Researcher: The target is the Lamassu protein LmuA from Bacillales.

Target sequence: MDISSYPSLETYEARENTGSRSSNRLAMQISFAMWKIFELYQNEDFTVAMDCIDDVVIFKTSNENPTIVTYQLKTKDATTGNFELRKLIGDNVFLKMYDHIEKIDADVEEIYLITNNPLKFRKKTVNAERILFEKLDEDIKELIEENMSQSKVFADKGLSSKFIYSLVDMSFHNHREISQYKLNSLLMKEKIDISITAADALFNALQDILTTKQNYEFSLQDEFNTVLKKKSYSKTEFTSLLDNSKKINAYVLSFEDIRTNYKSKPLKLKEESLYRRAMASVKEKCNKSPNILQNINEDIFQYAKEQIDINDEITRIELVILLQSVFDDKINVELSKEEKEILYMQNIELALREG

Starting minibinder: SKEKKQALETIRVALEIDPDNKDAIQVLAMLLRAISAPEGEAKKMLEEAAKVIEAYIKRSSGEVKEIFEEAYERVKEIIKSL

The structures and outcomes here all come from a computer model and remain unverified by experiment.

The first candidate changes the binder by p.Leu8Asn, in helix 1, where the leucine only grazes target Asn311. How does it fare?

Modeller: It ranks far worse than the starting parent sequence, and the model cannot place it reliably. So faint a contact hardly explains that. Leu8 may help hold the binder's own helices together, a job that suits polar asparagine poorly.

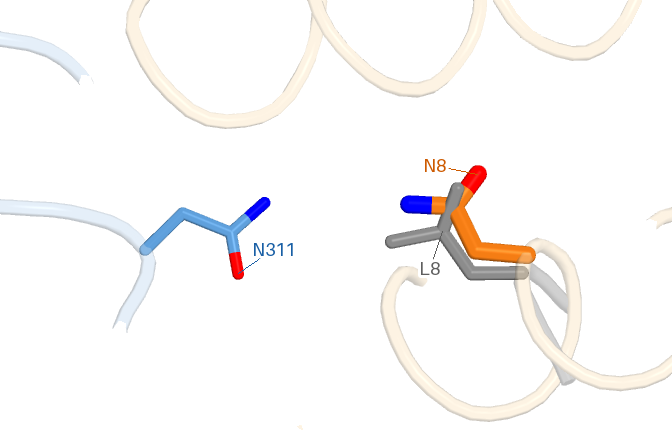
The p.Leu8Asn change near target Asn311, with the old side chain gray, the new one orange and target residues blue. Here and below, any dashes link polar atoms that lie close in one sampled model; the text follows the consensus of the predictions, so the two can differ.

Researcher: Next come p.Arg12Ala, p.Leu28His, p.Ala29Val and p.Arg33Ser. Arg12 forms a salt bridge with target Glu318. In helix 2, Leu28 rests on target Glu318 and Ile321, Ala29 skims Ile321, Leu322 and Ser325, and Arg33 lies against Leu322 and Val326 while hydrogen-bonding to Ser325.

Modeller: Together they are predicted to be very harmful, leaving no dependable binding position. Shortening both arginines plausibly sacrifices charge pairing and packing, though no single change can be blamed.

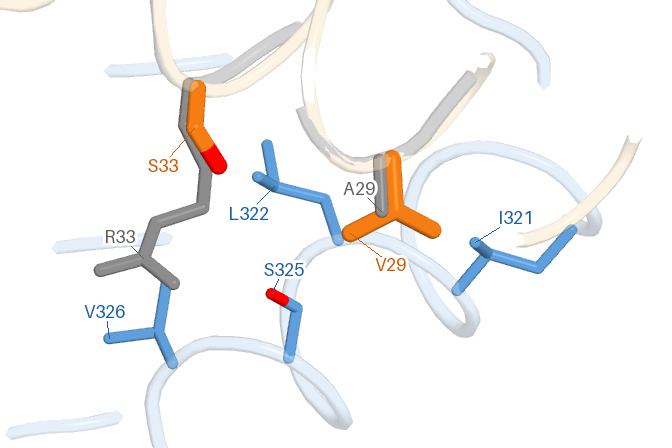
The p.Arg33Ser and p.Ala29Val changes, overlaid on the parent pose beside target Ile321, Leu322, Ser325 and Val326.

Researcher: What about p.Lys5Phe, p.Arg12Glu, p.Leu28Ala and p.Leu32Ile? Lys5 has no lasting contact, Arg12 and Leu28 meet target Glu318, and Leu32 nestles against target Ile314, Glu318 and Leu322.

Modeller: This candidate also ranks far worse, and its placement is uncertain. Glutamate at 12 would face a like charge, and alanine at 28 would cover less of target Ile321. Either could contribute.

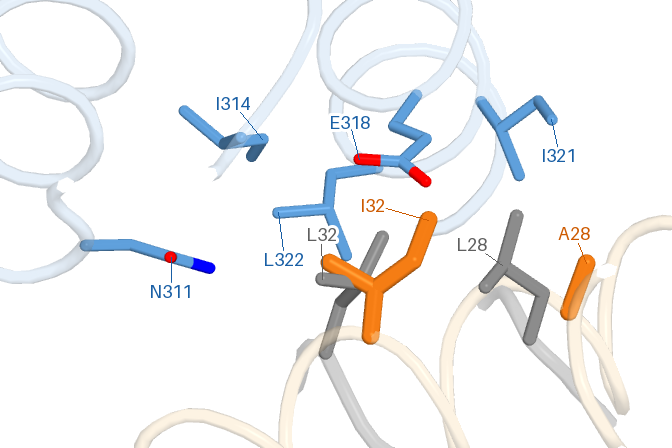
The p.Leu32Ile and p.Leu28Ala changes near target Ile314, Glu318, Ile321 and Leu322.

Researcher: And p.Ala29Tyr with p.Arg33Ile? Both original residues sit by target Leu322 and Ser325.

Modeller: The pair is predicted to do great harm, and no convincing complex emerges. Tyrosine may crowd the target helix, while isoleucine cannot supply arginine's side-chain hydrogen bond.

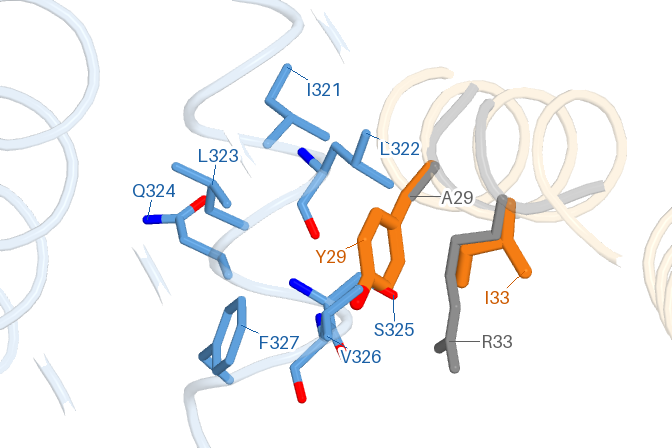
The p.Ala29Tyr and p.Arg33Ile changes, overlaid on the parent pose near target Ile321, Leu322, Ser325 and Val326.

Researcher: Consider p.Lys5Arg, p.Leu8Ile, p.Ile25Tyr and p.Leu28Asn. Lys5 and Leu8 make little or no contact, while Ile25 and Leu28 both lean on target Ile321.

Modeller: The ranking is much worse, with no trustworthy pose. I suspect that a bulky phenol and a polar amide make a poor cover for hydrophobic Ile321, but the effects cannot be separated.

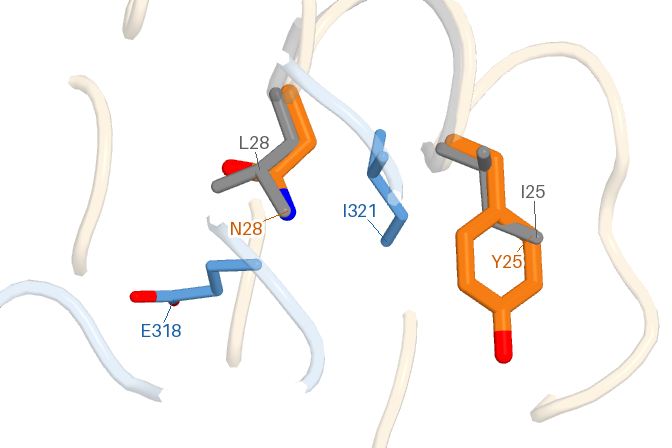
The p.Leu28Asn and p.Ile25Tyr changes beside target Glu318 and Ile321.

Researcher: Another candidate combines p.Leu8Thr, p.Leu28Trp, p.Ala29Val and p.Leu32Ile. Leu8 and Ala29 touch lightly, whereas Leu28 and Leu32 fit around target Glu318.

Modeller: It ranks far worse, and the model is unsure where it binds. Hydrophobicity alone may not suffice: tryptophan is large, and valine and isoleucine branch near the backbone, which can disturb close helix packing.

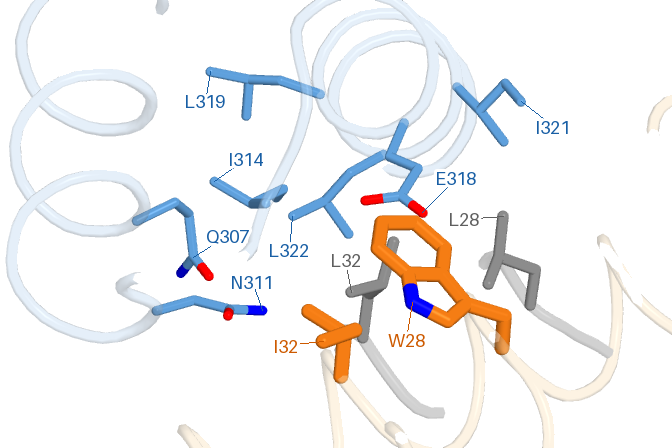
The p.Leu32Ile and p.Leu28Trp changes near target Ile314, Glu318, Ile321 and Leu322.

Researcher: How about p.Glu9Lys, p.Arg12His, p.Ala29Ser and p.Ser36His? Glu9 lies near the like charge of target Glu313, Arg12 pairs with Glu318, Ala29 skims the target helix, and Ser36 hydrogen-bonds to target Gln307.

Modeller: These are predicted to be strongly harmful, again without a reliable pose. Any relief of repulsion at 9 may be outweighed by the histidines, one shorter and less charged than arginine, the other bulkier than serine.

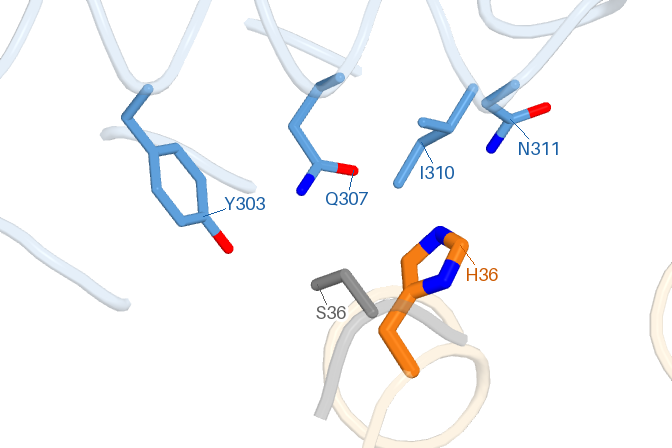
The p.Ser36His change near target Tyr303, Gln307, Ile310 and Asn311.

Researcher: Take p.Leu8Gln with p.Ile35Asn. Both old side chains brush target Asn311, and Ile35 also brushes Ile310.

Modeller: That ranks far worse. Asn35 gains a hydrogen bond to target Asn311, while Gln8 makes no stable contact. The new bond probably cannot repay the loss of hydrophobic side chains, especially at 8, where asparagine alone is costly.

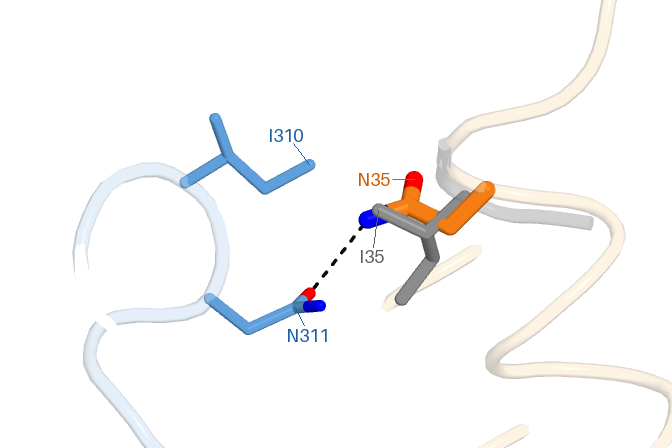
The p.Ile35Asn change beside target Ile310 and Asn311.

Researcher: What does p.Ala29Val do alone? The alanine lies just within reach of target Ile321, Leu322 and Ser325.

Modeller: It is predicted to be harmful. Val29 presses on target Ser325 and binder Lys5 meets target Glu313, but binder Asp20 loses its salt bridge to target Lys265. Binder Ile25 and Leu32 also slip off target Ile321 and Glu318, respectively. The extra bulk seems to nudge the helices out of alignment.

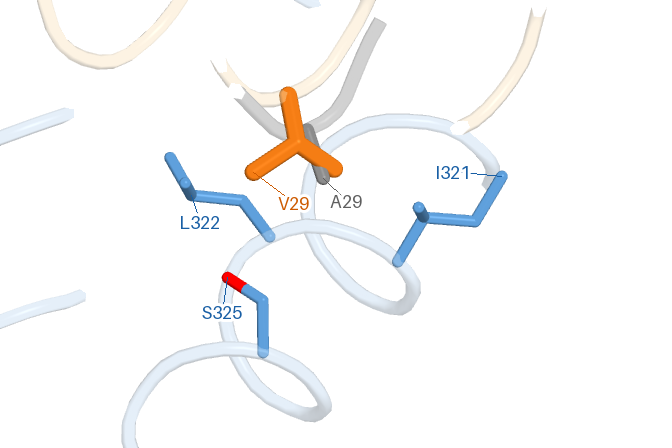
The p.Ala29Val change facing target Ile321, Leu322 and Ser325.

Researcher: And p.Arg12Tyr, replacing the arginine that pairs with target Glu318?

Modeller: It ranks worse. The binder adopts a different pose, with Tyr12 hydrogen-bonded to target Ser195 and resting on Ile248. This suggests the salt bridge helps fix where the binder sits.

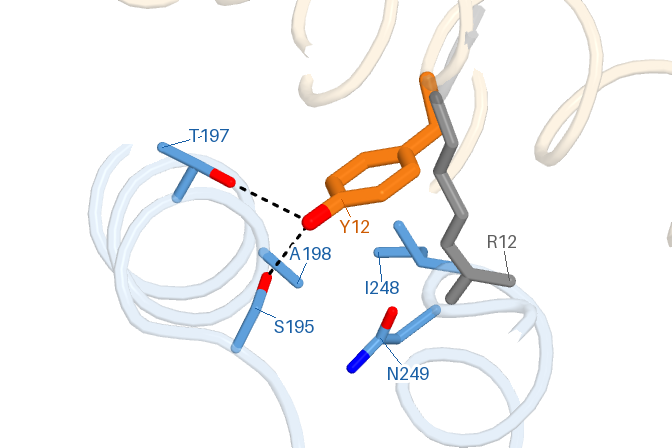
The p.Arg12Tyr change near target Ser195 and Ile248, with the old binder overlaid on the new pose.

Researcher: Next is p.Met45Leu, in helix 3. The methionine has no persistent target contact.

Modeller: This is predicted to be helpful, and the candidate becomes the parent sequence. Leu45 stays off the target too, so contacts don't explain the gain. Leucine might steady the binder's own fold.

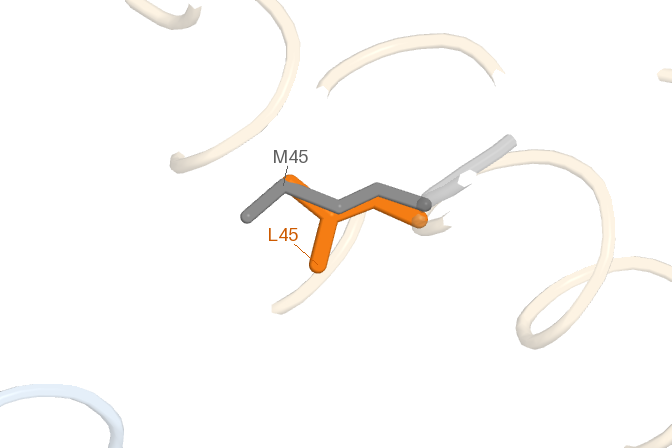
The p.Met45Leu change, with no target residue near enough to draw.

Researcher: On that parent sequence, what of p.Leu8Ile and p.Leu28Met? Leu8 now has no regular contact, and Leu28 rests on target Glu318 and Ile321.

Modeller: The pair ranks better, and both changes carry forward. Met28 keeps the same partners and Ile8 stays clear of the target. Binder Pro19, in a loop, settles against target Ser264, while Arg12 gives up a salt bridge it makes to target Glu313 in the parent. Flexible methionine may fit more comfortably while isoleucine keeps position 8 hydrophobic, but neither is tested alone.

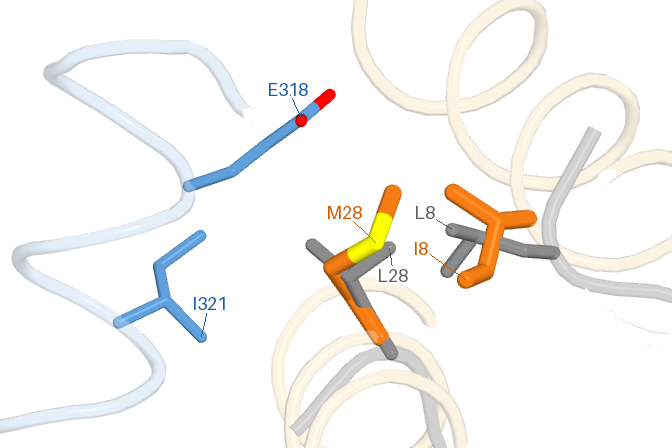
The p.Leu28Met and p.Leu8Ile changes, with target Glu318 and Ile321.

Researcher: Now p.Lys5Leu, p.Ile25Leu, p.Leu32Trp and p.Ser36Gly. On the target, Lys5 pairs with Asp312, Ile25 contacts Ile321, Leu32 fits against Ile314, Glu318 and Leu322, and Ser36 hydrogen-bonds to Gln307.

Modeller: The set is predicted to be very harmful. Trp32 extends its contacts to target Asn311 and Glu313 and hydrogen-bonds to Glu318, Leu5 meets Glu313, and Leu25 keeps Ile321. However, the Asp312 salt bridge, the Gln307 hydrogen bond and Pro19's contact with target Ser264 disappear. Broader contact apparently does not offset those losses.

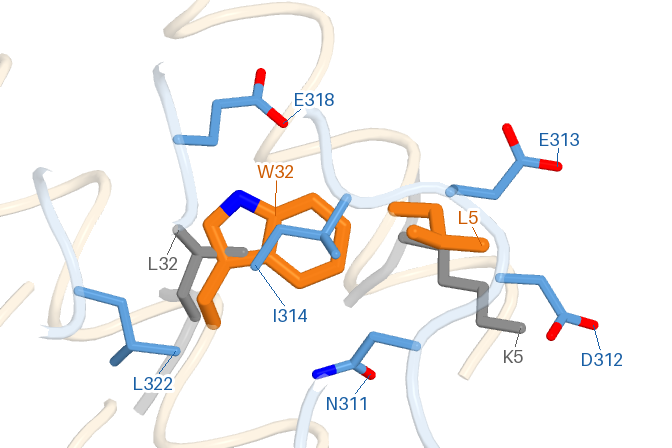
The p.Leu32Trp and p.Lys5Leu changes near target Asp312, Glu313, Ile314, Glu318 and Leu322.

Researcher: What about p.Glu9Ser, p.Ala29Gly, p.Ile35Phe and p.Lys58Ala? Glu9 and helix 3's Lys58 have no settled contacts, Ala29 skims target Ile321, Leu322 and Ser325, and Ile35 grazes target Asn311.

Modeller: This candidate ranks better and takes over as the parent sequence. Phe35 lies against target Ile310 and Asn311, Gly29 still touches lightly, and Ser9 and Ala58 remain off the target. Binder Arg33 now also rests on target Ser325, and Ser36 on Ile310. Glycine may allow a closer approach while the aromatic ring covers more surface, though the credit belongs to the whole set.

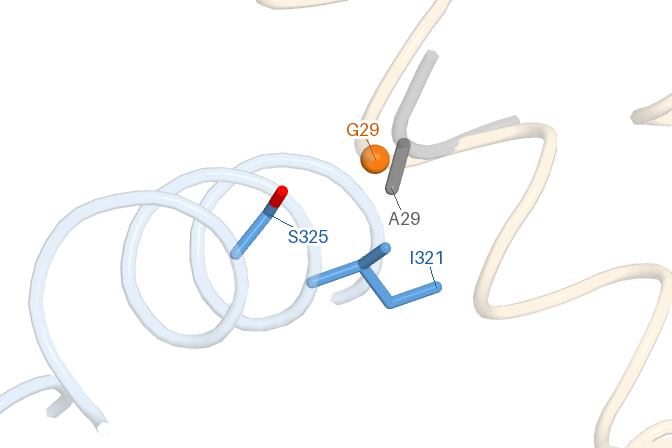
The p.Ala29Gly change facing target Ile321 and Ser325.

Researcher: Consider p.Lys5Ile, p.Arg12Lys, p.Met28Phe and p.Phe35Leu. Lys5 and Arg12 pair with target Asp312 and Glu318, Met28 covers target Ile321, and Phe35 covers Ile310 and Asn311.

Modeller: It ranks much worse. Lys12 keeps the salt bridge and Phe28 contacts target Glu318 and Ile321, but Ile5 loses hold of the target and Leu35 only brushes Asn311. Binder Pro19 and Ser36 come away from target Lys265 and Ile310. The interface seems to loosen at both ends.

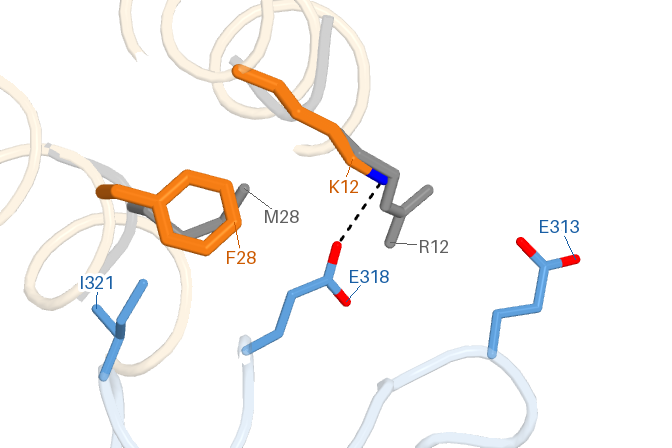
The p.Met28Phe and p.Arg12Lys changes near target Glu313, Glu318 and Ile321.

Researcher: And p.Pro19Ser with p.Arg33Ala? Pro19 leans on target Lys265, and Arg33 spans target Leu322, Ser325 and Val326, hydrogen-bonding to the serine.

Modeller: They are predicted to be highly harmful. Ala33 scarcely reaches those partners, and binder Phe35 and Ser36 lose their packing on target Asn311 and Ile310. New hydrogen bonds link binder Ser19 to target Ser264, Arg12 to the Glu313 backbone, and Ser36 to Tyr303. They probably cannot replace arginine's long packing surface, although losing proline's rigidity could also matter.

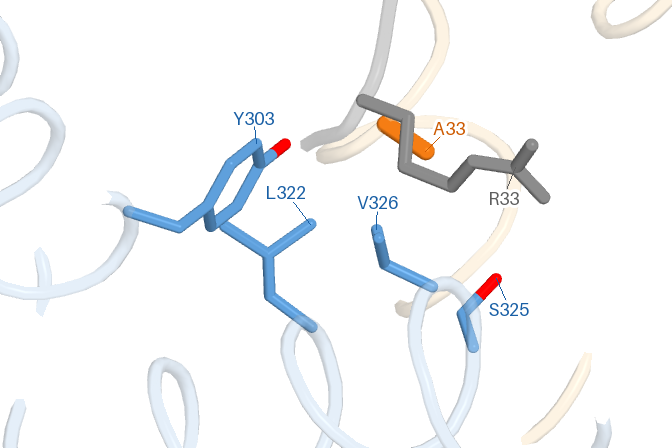
The p.Arg33Ala change near target Tyr303, Leu322, Ser325 and Val326.

Researcher: What does p.Arg12Lys do by itself, at the salt bridge with target Glu318?

Modeller: It ranks far worse. The bridge survives, and binder Lys5 gains one to target Glu313, yet binder Leu32, Phe35 and Ser36 lose their packing on target Ile314, Asn311 and Ile310, respectively. Charge alone seems insufficient. Arginine's reach and flat guanidinium group may set the position that lets helix 2 sit snugly.

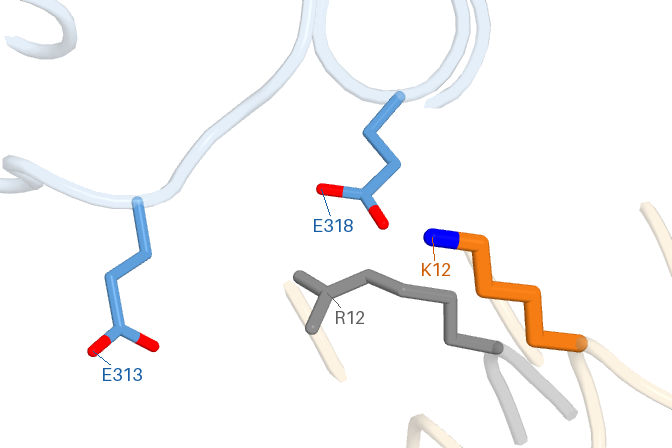
The p.Arg12Lys change beside target Glu313 and Glu318.

Researcher: Which design is best overall, and what does this target want?

Modeller: The best carries p.Leu8Ile, p.Glu9Ser, p.Leu28Met, p.Ala29Gly, p.Ile35Phe, p.Met45Leu and p.Lys58Ala. It ranks far better than the start, and its interface is predicted with confidence.

Final sequence: SKEKKQAISTIRVALEIDPDNKDAIQVMGMLLRAFSAPEGEAKKLLEEAAKVIEAYIARSSGEVKEIFEEAYERVKEIIKSL

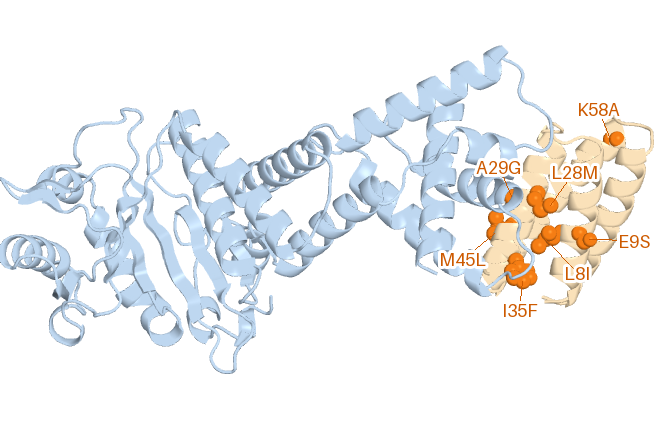
The final complex, with the target pale blue, the binder pale orange and side chains that differ from the start as orange spheres.

The predictions favor a mostly hydrophobic helix 2 face: binder Ile25 and Met28 on target Ile321, Leu32 on Ile314, Glu318 and Leu322, and Phe35 on Ile310 and Asn311. Along it, binder Arg33 covers target Leu322 and Val326 and hydrogen-bonds to Ser325, while small Ser36 hydrogen-bonds to Gln307. Helix 1 supplies positive charge, with Arg12 for target Glu318 and Lys5 for Asp312, and the loop's Pro19 rests on target Lys265.

Single changes give the clearest guidance: keep arginine at 12, where even lysine is costly, and avoid added bulk at 29 or a polar residue at 8. Combined changes argue, less directly, against replacing Arg33 or Leu32, or putting polar or aromatic residues at 28. Throughout, the predictions favor preserving the close fit of helix 2 over gaining isolated hydrogen bonds.